# Side-chain changes in a minibinder against a BTB domain-containing protein

The target was a BTB domain-containing protein from Glomeraceae.

Target sequence: MSVIQEIPAPYFVSLLHEEGSNYFNNKSHAFELKVEGLDRSFFVHLEYLTSQSTFFRDTLANVKEGDLVKIIVPSPETFEPIIEYLYFGNGDKWYDTMSPDNYNDVWENVQHLGLDEKARTICLAYYQNNLAIE

Starting binder sequence: NSSFPKNAKLYRLTIRRVGSDFPLPSVEAEAIDSAGSARLISAKGLTAELRNVPLKDGSRIRLRIRDGDASFPFEAEVERLN

Here is the predicted structure of the unmutated complex.
Amino acid sequence: MSVIQEIPAPYFVSLLHEEGSNYFNNKSHAFELKVEGLDRSFFVHLEYLTSQSTFFRDTLANVKEGDLVKIIVPSPETFEPIIEYLYFGNGDKWYDTMSPDNYNDVWENVQHLGLDEKARTICLAYYQNNLAIE
Amino acid sequence: NSSFPKNAKLYRLTIRRVGSDFPLPSVEAEAIDSAGSARLISAKGLTAELRNVPLKDGSRIRLRIRDGDASFPFEAEVERLN
Repeated sequence: MSVIQEIPAPYFVSLLHEEGSNYFNNKSHAFELKVEGLDRSFFVHLEYLTSQSTFFRDTLANVKEGDLVKIIVPSPETFEPIIEYLYFGNGDKWYDTMSPDNYNDVWENVQHLGLDEKARTICLAYYQNNLAIE
Repeated sequence: NSSFPKNAKLYRLTIRRVGSDFPLPSVEAEAIDSAGSARLISAKGLTAELRNVPLKDGSRIRLRIRDGDASFPFEAEVERLN
């Protein structure tokens, strides 16, 4: 008999995405995230970041609500759409922010952040539809 | 086609990170049997199943994310709906 129940990671992330509008830009219980090279902060929640990113899972292990965390990412210019994706799961909207000129930057962010297979699949679909020679 | 009503009990599970008062998304659960099996369903049709945990109004169920970081534990607070 198990005392602790397990739920699949994709199921948990789906729950978060269903409620993203209640949490996106909501400063309640958030910490402040600053990205080197951007002039703005994000107010974000541990659960949304650590469930979808191995980088954040490792980096935020000791972070508490109200903290300020500064990070460096390969491409600050393509970072904000990724945060929005982590909250809403809108792969089509995120896909539409990519271009031949910025795709490598987006992919470098995705790899740096260690995003999950669903996120990686969206990027690979963009590559195959727009950049691959086949 | 059965005309007998199901005796399924419905619950709402409110998920929280252990040690936080911040409410996370809630999910509905349908008890499958009286032995403590229940099915959780998201709006997108993904499911998860709880076993050997008798659902009871006001109870708490400990959770973790499968294949995730075990140091990030959750619990669900159970509310009977019907």

All structures and shifts in binding described here were computed, not measured.

1. R66K, in strand 5 of the binder, was predicted to bind worse than the starting design. Arg66 had rested against target Glu6 and made a backbone hydrogen bond with target Ile7, whereas the lysine variant could not be placed reliably. Lysine preserves the positive charge, so charge alone appeared insufficient here.

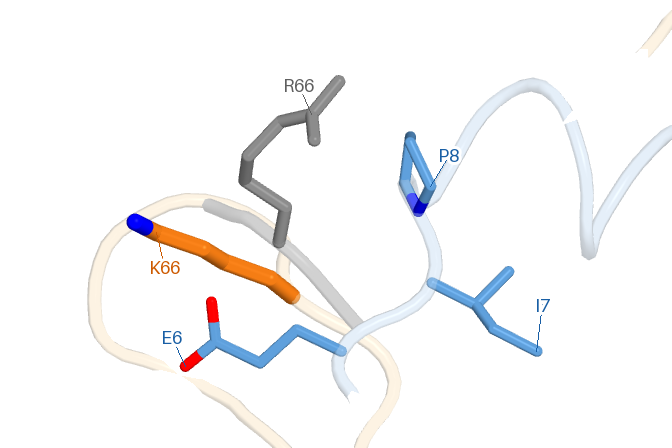
R66K, with the old side chain in gray, the new one in orange, and target Glu6, Ile7 and Pro8 in blue. Each close-up shows one of several predicted models, with close polar atoms joined by dashes; the text goes by what most predictions agree on, which may be fewer bonds.

2. K44G+F72M was predicted to bind far better and became the running best. Loop residue Lys44 had hydrogen-bonded through its backbone to target Glu18, while Gly44 only grazed target Ser14 and Glu18. In strand 6, Met72 brushed target Thr50 as Phe72 had. The gains lay near the loop: binder Ile41 formed a backbone hydrogen bond to target Tyr11, and binder Ala43 settled against target Tyr11 and Ser14. Glycine's flexibility may have let the loop fit more closely, but neither change was tested alone.

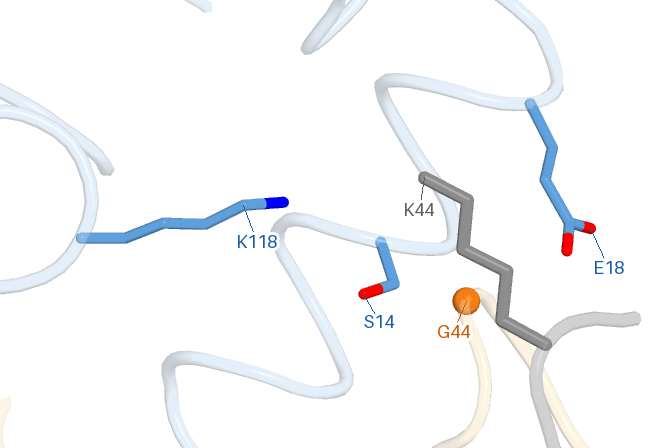
K44G, shown with target Ser14, Glu18 and Lys118.

3. L50E, in strand 4, was predicted to bind far worse than the running best. Leu50 had made only glancing contact with target Gln5, Glu6 and Ile7, yet with glutamate no dependable complex emerged. A charge here may have disturbed the binder's own hydrophobic packing.

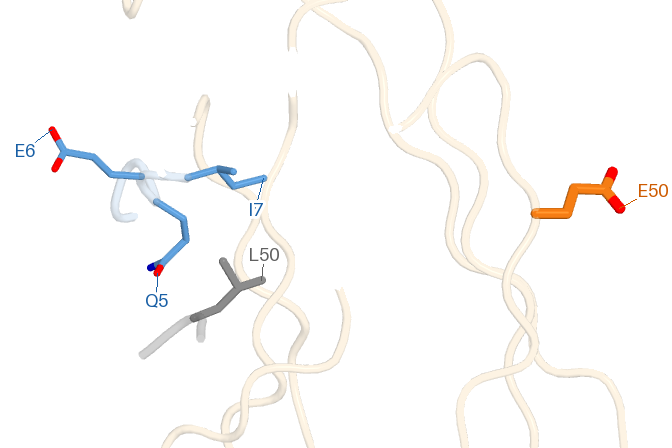
L50E, overlaid on the earlier design's pose, with target Gln5, Glu6 and Ile7.

4. With P25L in strand 2, the design was predicted to bind far better, and the change was kept. Pro25 had touched target Leu15 and Leu16; leucine held both and also reached target Phe12 and Glu19. Binder Leu24 gained a backbone hydrogen bond to target Tyr23, although binder Phe22 lost contact with target His45. The longer side chain probably covered this largely hydrophobic helical surface more fully, and removing proline may have freed the backbone.

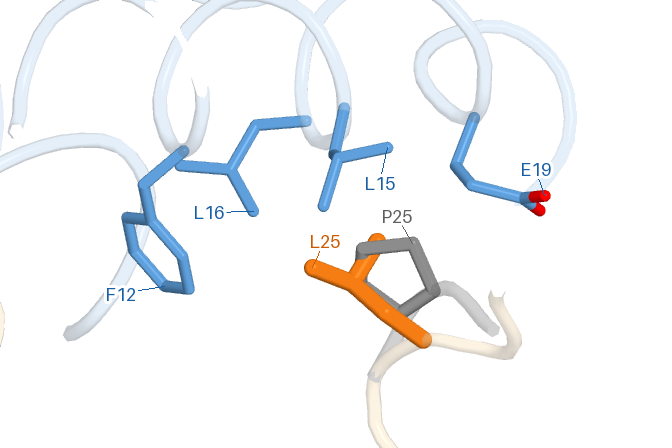
P25L, shown with target Phe12, Leu15, Leu16 and Glu19.

5. R66K, now made on the new running best, was predicted to bind far worse. Lysine retained the backbone hydrogen bonds with target Ile7 and Ala9 but lost arginine's packing against target Glu6 and Pro8. The binder shifted: its Met72 reached target Ser51, while its Leu40, Ile41 and Ala43 lost contacts with target Tyr11. Arginine's broad, flat guanidinium group may have helped hold the binder in position.

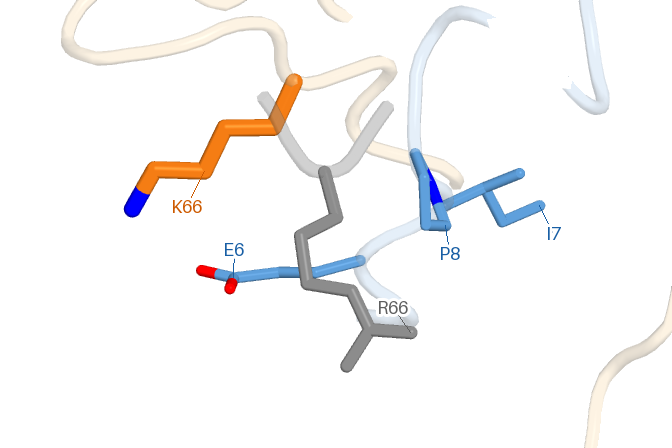
R66K, shown with target Glu6, Ile7 and Pro8.

6. R62K+R66K, both in strand 5, was predicted to bind far worse. Lys62 reproduced arginine's contacts with target Ile4 and Gln5, but Lys66 again gave up the packing on target Glu6 and Pro8. The binder moved, losing contacts with target Tyr11 and Ser14. Since R66K alone had caused a large loss, it could account for this one.

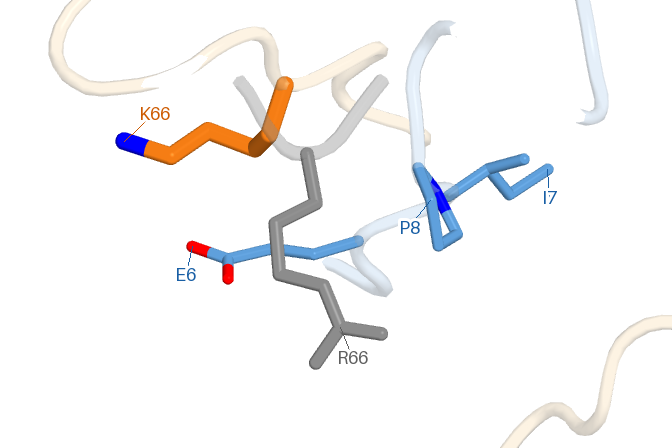
The R66K change of this pair, with target Glu6, Ile7 and Pro8.

7. The loop change F22W was predicted to bind far worse. Phe22 had lain against target His29, and the tryptophan variant had no well-defined placement. The larger indole ring may not have fitted, although the contacts did not establish a clash.

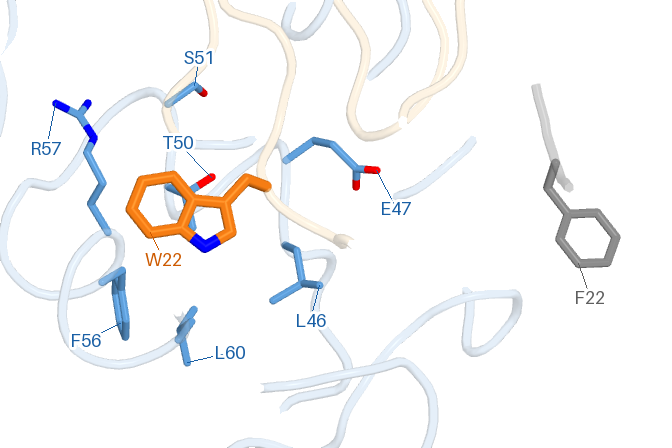
F22W, overlaid on the earlier design's pose, with target residues including Leu46, Glu47, Thr50 and Arg57.

8. The variant L24S+L46V+D69G was predicted to bind far worse and gave no reliable complex. Leu24 in strand 2 had packed against target Leu16, Tyr23 and Glu47, Leu46 in strand 4 against target Pro10 and Tyr11, and loop residue Asp69 against target Arg57. Each replacement was smaller and plausibly removed useful contact surface, but their effects could not be separated.

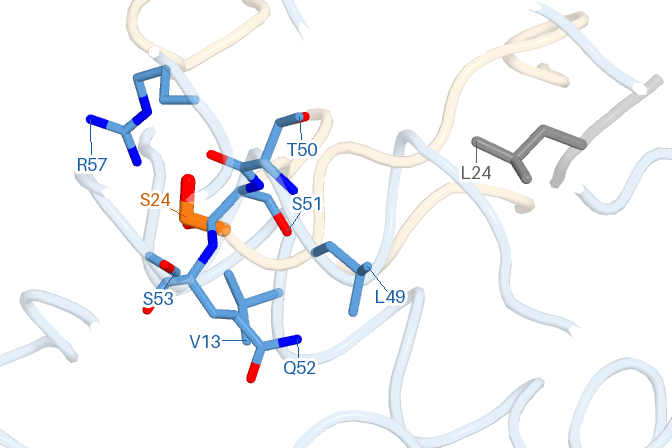
L24S, overlaid on the earlier design's pose, with target residues including Val13, Thr50 and Arg57.

9. L46N+R64K+R66K was predicted to bind far worse, with the binder's position left uncertain. Asparagine put a polar group where Leu46 had met target Pro10 and Tyr11, and lysine replaced Arg64, which had formed a salt bridge from strand 5 to target Glu6. With the unfavorable R66K also present, neither of these changes could be judged individually.

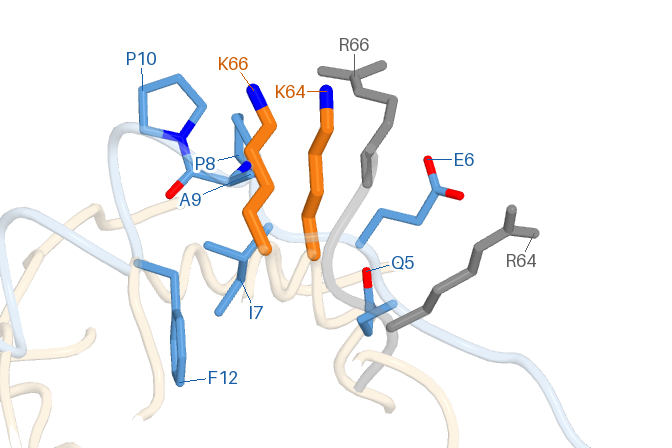
R64K+R66K, overlaid on the earlier design's pose, with target Gln5 through Pro10 and Phe12.

10. F22N+A48I+A70D was predicted to bind better, and all three changes were carried forward. Asn22 preserved the contact with target His29. In strand 4, Ile48 kept alanine's contact with target Tyr11 and extended to target Pro8. In strand 6, Asp70 formed a salt bridge with target Arg57, where alanine had had no steady partner. Binder Arg17 also gained packing on target Leu46 and Glu47, the backbone hydrogen bond to target Tyr11 passed from binder Ile41 to Leu40, and binder Ala43 lost its packing. Added hydrophobic contact and the new charge pair were both plausible contributors, though neither was isolated.

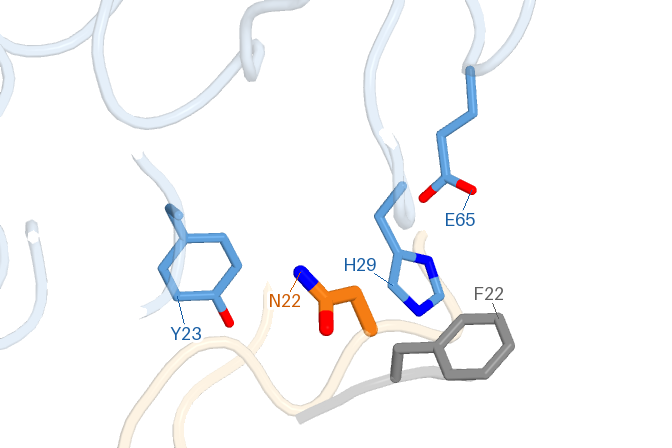
F22N, shown with target Tyr23, His29 and Glu65.

11. Compared with this running best, N22P+R62K+R66K was predicted to bind worse. Pro22 still touched target His29, but Lys62 lost a hydrogen bond to target Ser2, and Lys66 lost both packing and a salt bridge with target Glu6. Binder Arg17 and Ile65 also shed contacts, while binder Asp69 gained one with target Arg57. The backbone pairing survived, again suggesting that the Arg66 side chain mattered.

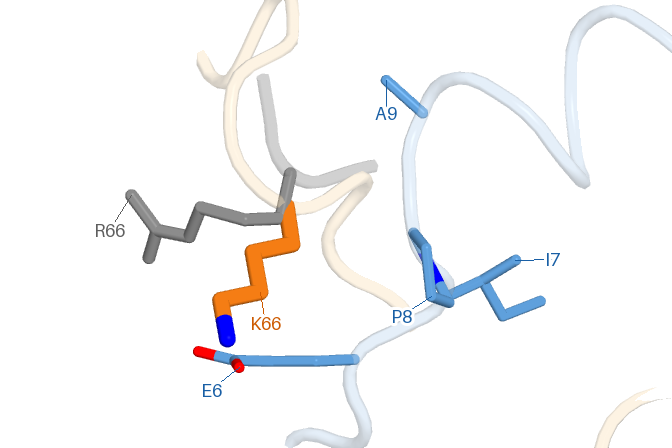
R66K, shown with target Glu6, Ile7, Pro8 and Ala9.

12. R62Q+R64K left predicted binding about the same and was not kept. Both new residues still packed against target Ile4, and their backbone hydrogen bonds to the target strand persisted, although the bond to target Ser2 disappeared. In this design, the two positions seemed to work through contacts that did not require arginine.

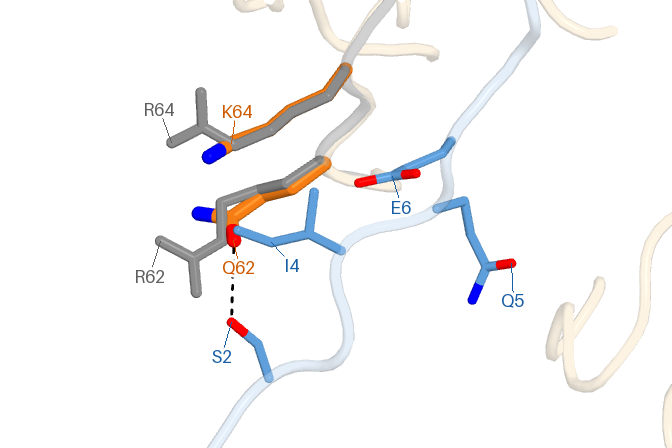
R62Q+R64K, shown with target Ser2, Ile4, Gln5 and Glu6.

13. I48M+F74M was predicted to bind about as well as the running best, which stayed in place. Met48 added target Ile7 to the existing contacts with Pro8 and Tyr11, while Met74 in strand 6 kept target Phe12 but lost Glu47. Binder Arg17 no longer touched target Leu46, and binder Leu40 lost its hydrogen bond to target Tyr11. Flexible, nonpolar methionine may have been adequate at both sites, or a gain may have offset a loss.

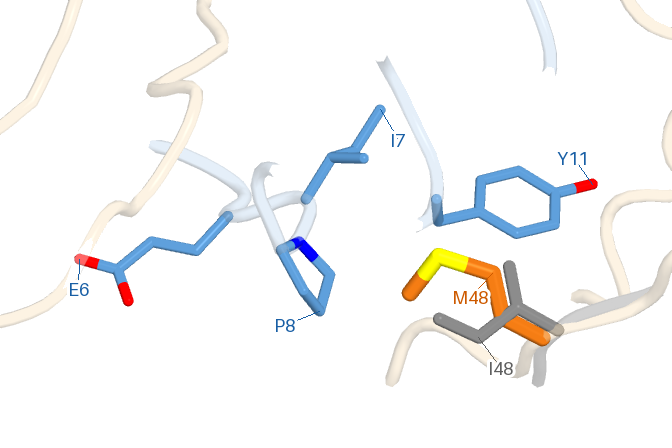
I48M, shown with target Glu6, Ile7, Pro8 and Tyr11.

14. R17Q+L50K was predicted to bind far worse, and no trustworthy arrangement was found. Arg17 in strand 1 had packed against target Leu46 and Glu47 and formed a salt bridge with the latter, which neutral glutamine cannot do. Lysine meanwhile put a charge at binder position 50, as glutamate had in variant 3. Either change could have been responsible.

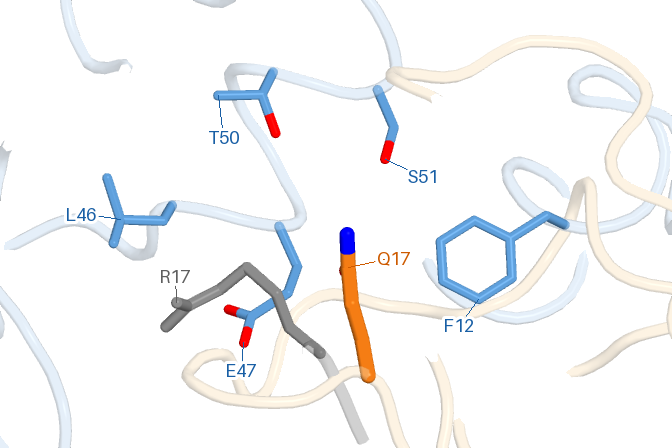
R17Q, overlaid on the earlier design's pose, with target residues including Phe12, Leu46 and Glu47.

15. With L24K+L46Y+R64T, the binder was predicted to bind far worse and could not be positioned with confidence. Lysine brought a charge to where Leu24 had met target Leu16, Tyr23 and Glu47. Tyrosine added bulk where the Leu46 backbone had bonded to target Tyr11, and threonine shortened a side chain that had touched target Ile4. Like variant 8, this suggested a need for at least one of the two leucines without proving it.

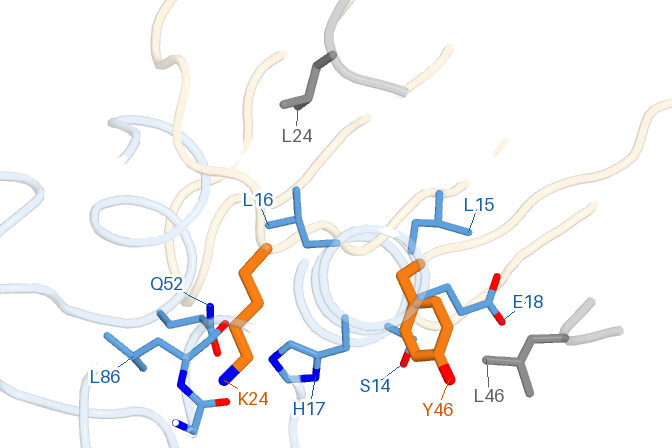
L24K+L46Y, overlaid on the earlier design's pose, with target residues including Ser14 through Glu18.

16. I15N, in strand 1, was predicted to bind far worse and yielded no reliable complex. Ile15 had only skimmed target Ile7 and Phe12, so its direct contacts did not explain so large a loss. Polar asparagine may instead have weakened the hydrophobic packing that supported the binder's sheet.

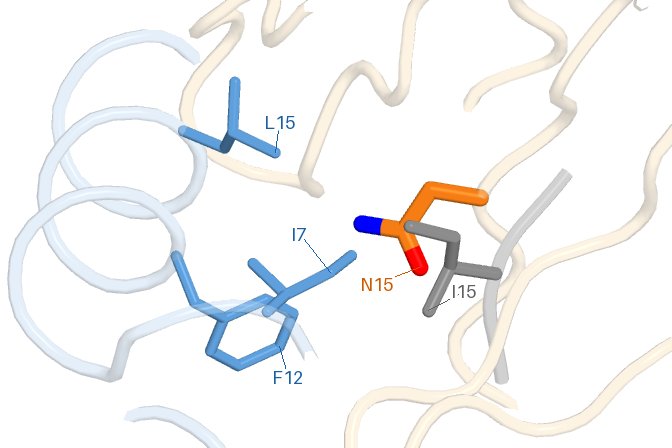
I15N, overlaid on the earlier design's pose, with target Ile7, Phe12 and Leu15.

The best design overall was variant 10, which carried F22N+P25L+K44G+A48I+A70D+F72M. It was predicted to bind far better than the starting design, with a confidently modelled interface.

Final binder sequence: NSSFPKNAKLYRLTIRRVGSDNPLLSVEAEAIDSAGSARLISAGGLTIELRNVPLKDGSRIRLRIRDGDDSMPFEAEVERLN

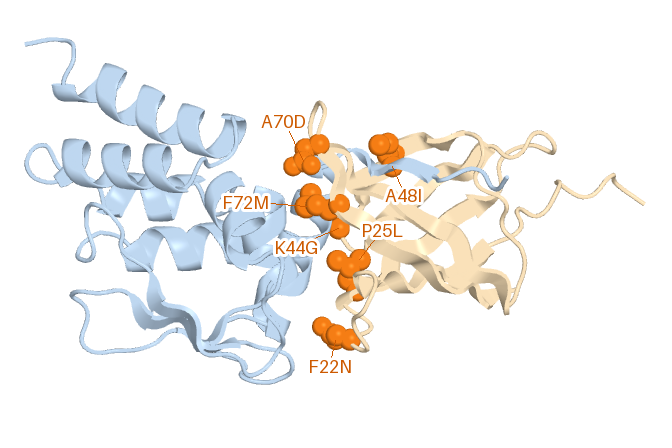
The final complex, with the target in pale blue, the binder in pale orange and the side chains that differ from the start as orange spheres.

The predictions favored a binder that paired its strand 5 backbone, at positions 62, 64 and 66, with target Gln5, Ile7 and Ala9. Position 66 called for arginine beside target Glu6, whereas positions 62 and 64 accepted glutamine and lysine. Against the target's helical surface, the favored side chains were hydrophobic. The clearest case was binder Leu25 on target Leu15 and Leu16, accompanied by binder Leu24 on target Tyr23, binder Ile48 on target Tyr11, and binder Ile65 and Phe74 on target Phe12. The best design also paired binder Arg17 with target Glu47 and binder Asp67 and Asp70 with target Arg57, and set the backbone of its Gly44 loop against target Glu18, though these contributions were not tested singly.

The predictions argued against lysine at binder position 66, tryptophan at 22, and polar or charged replacements for Ile15 and Leu50, despite how little those two touched the target. On weaker evidence, from combined changes only, they also favored leaving binder Arg17, Leu24 and Leu46 intact.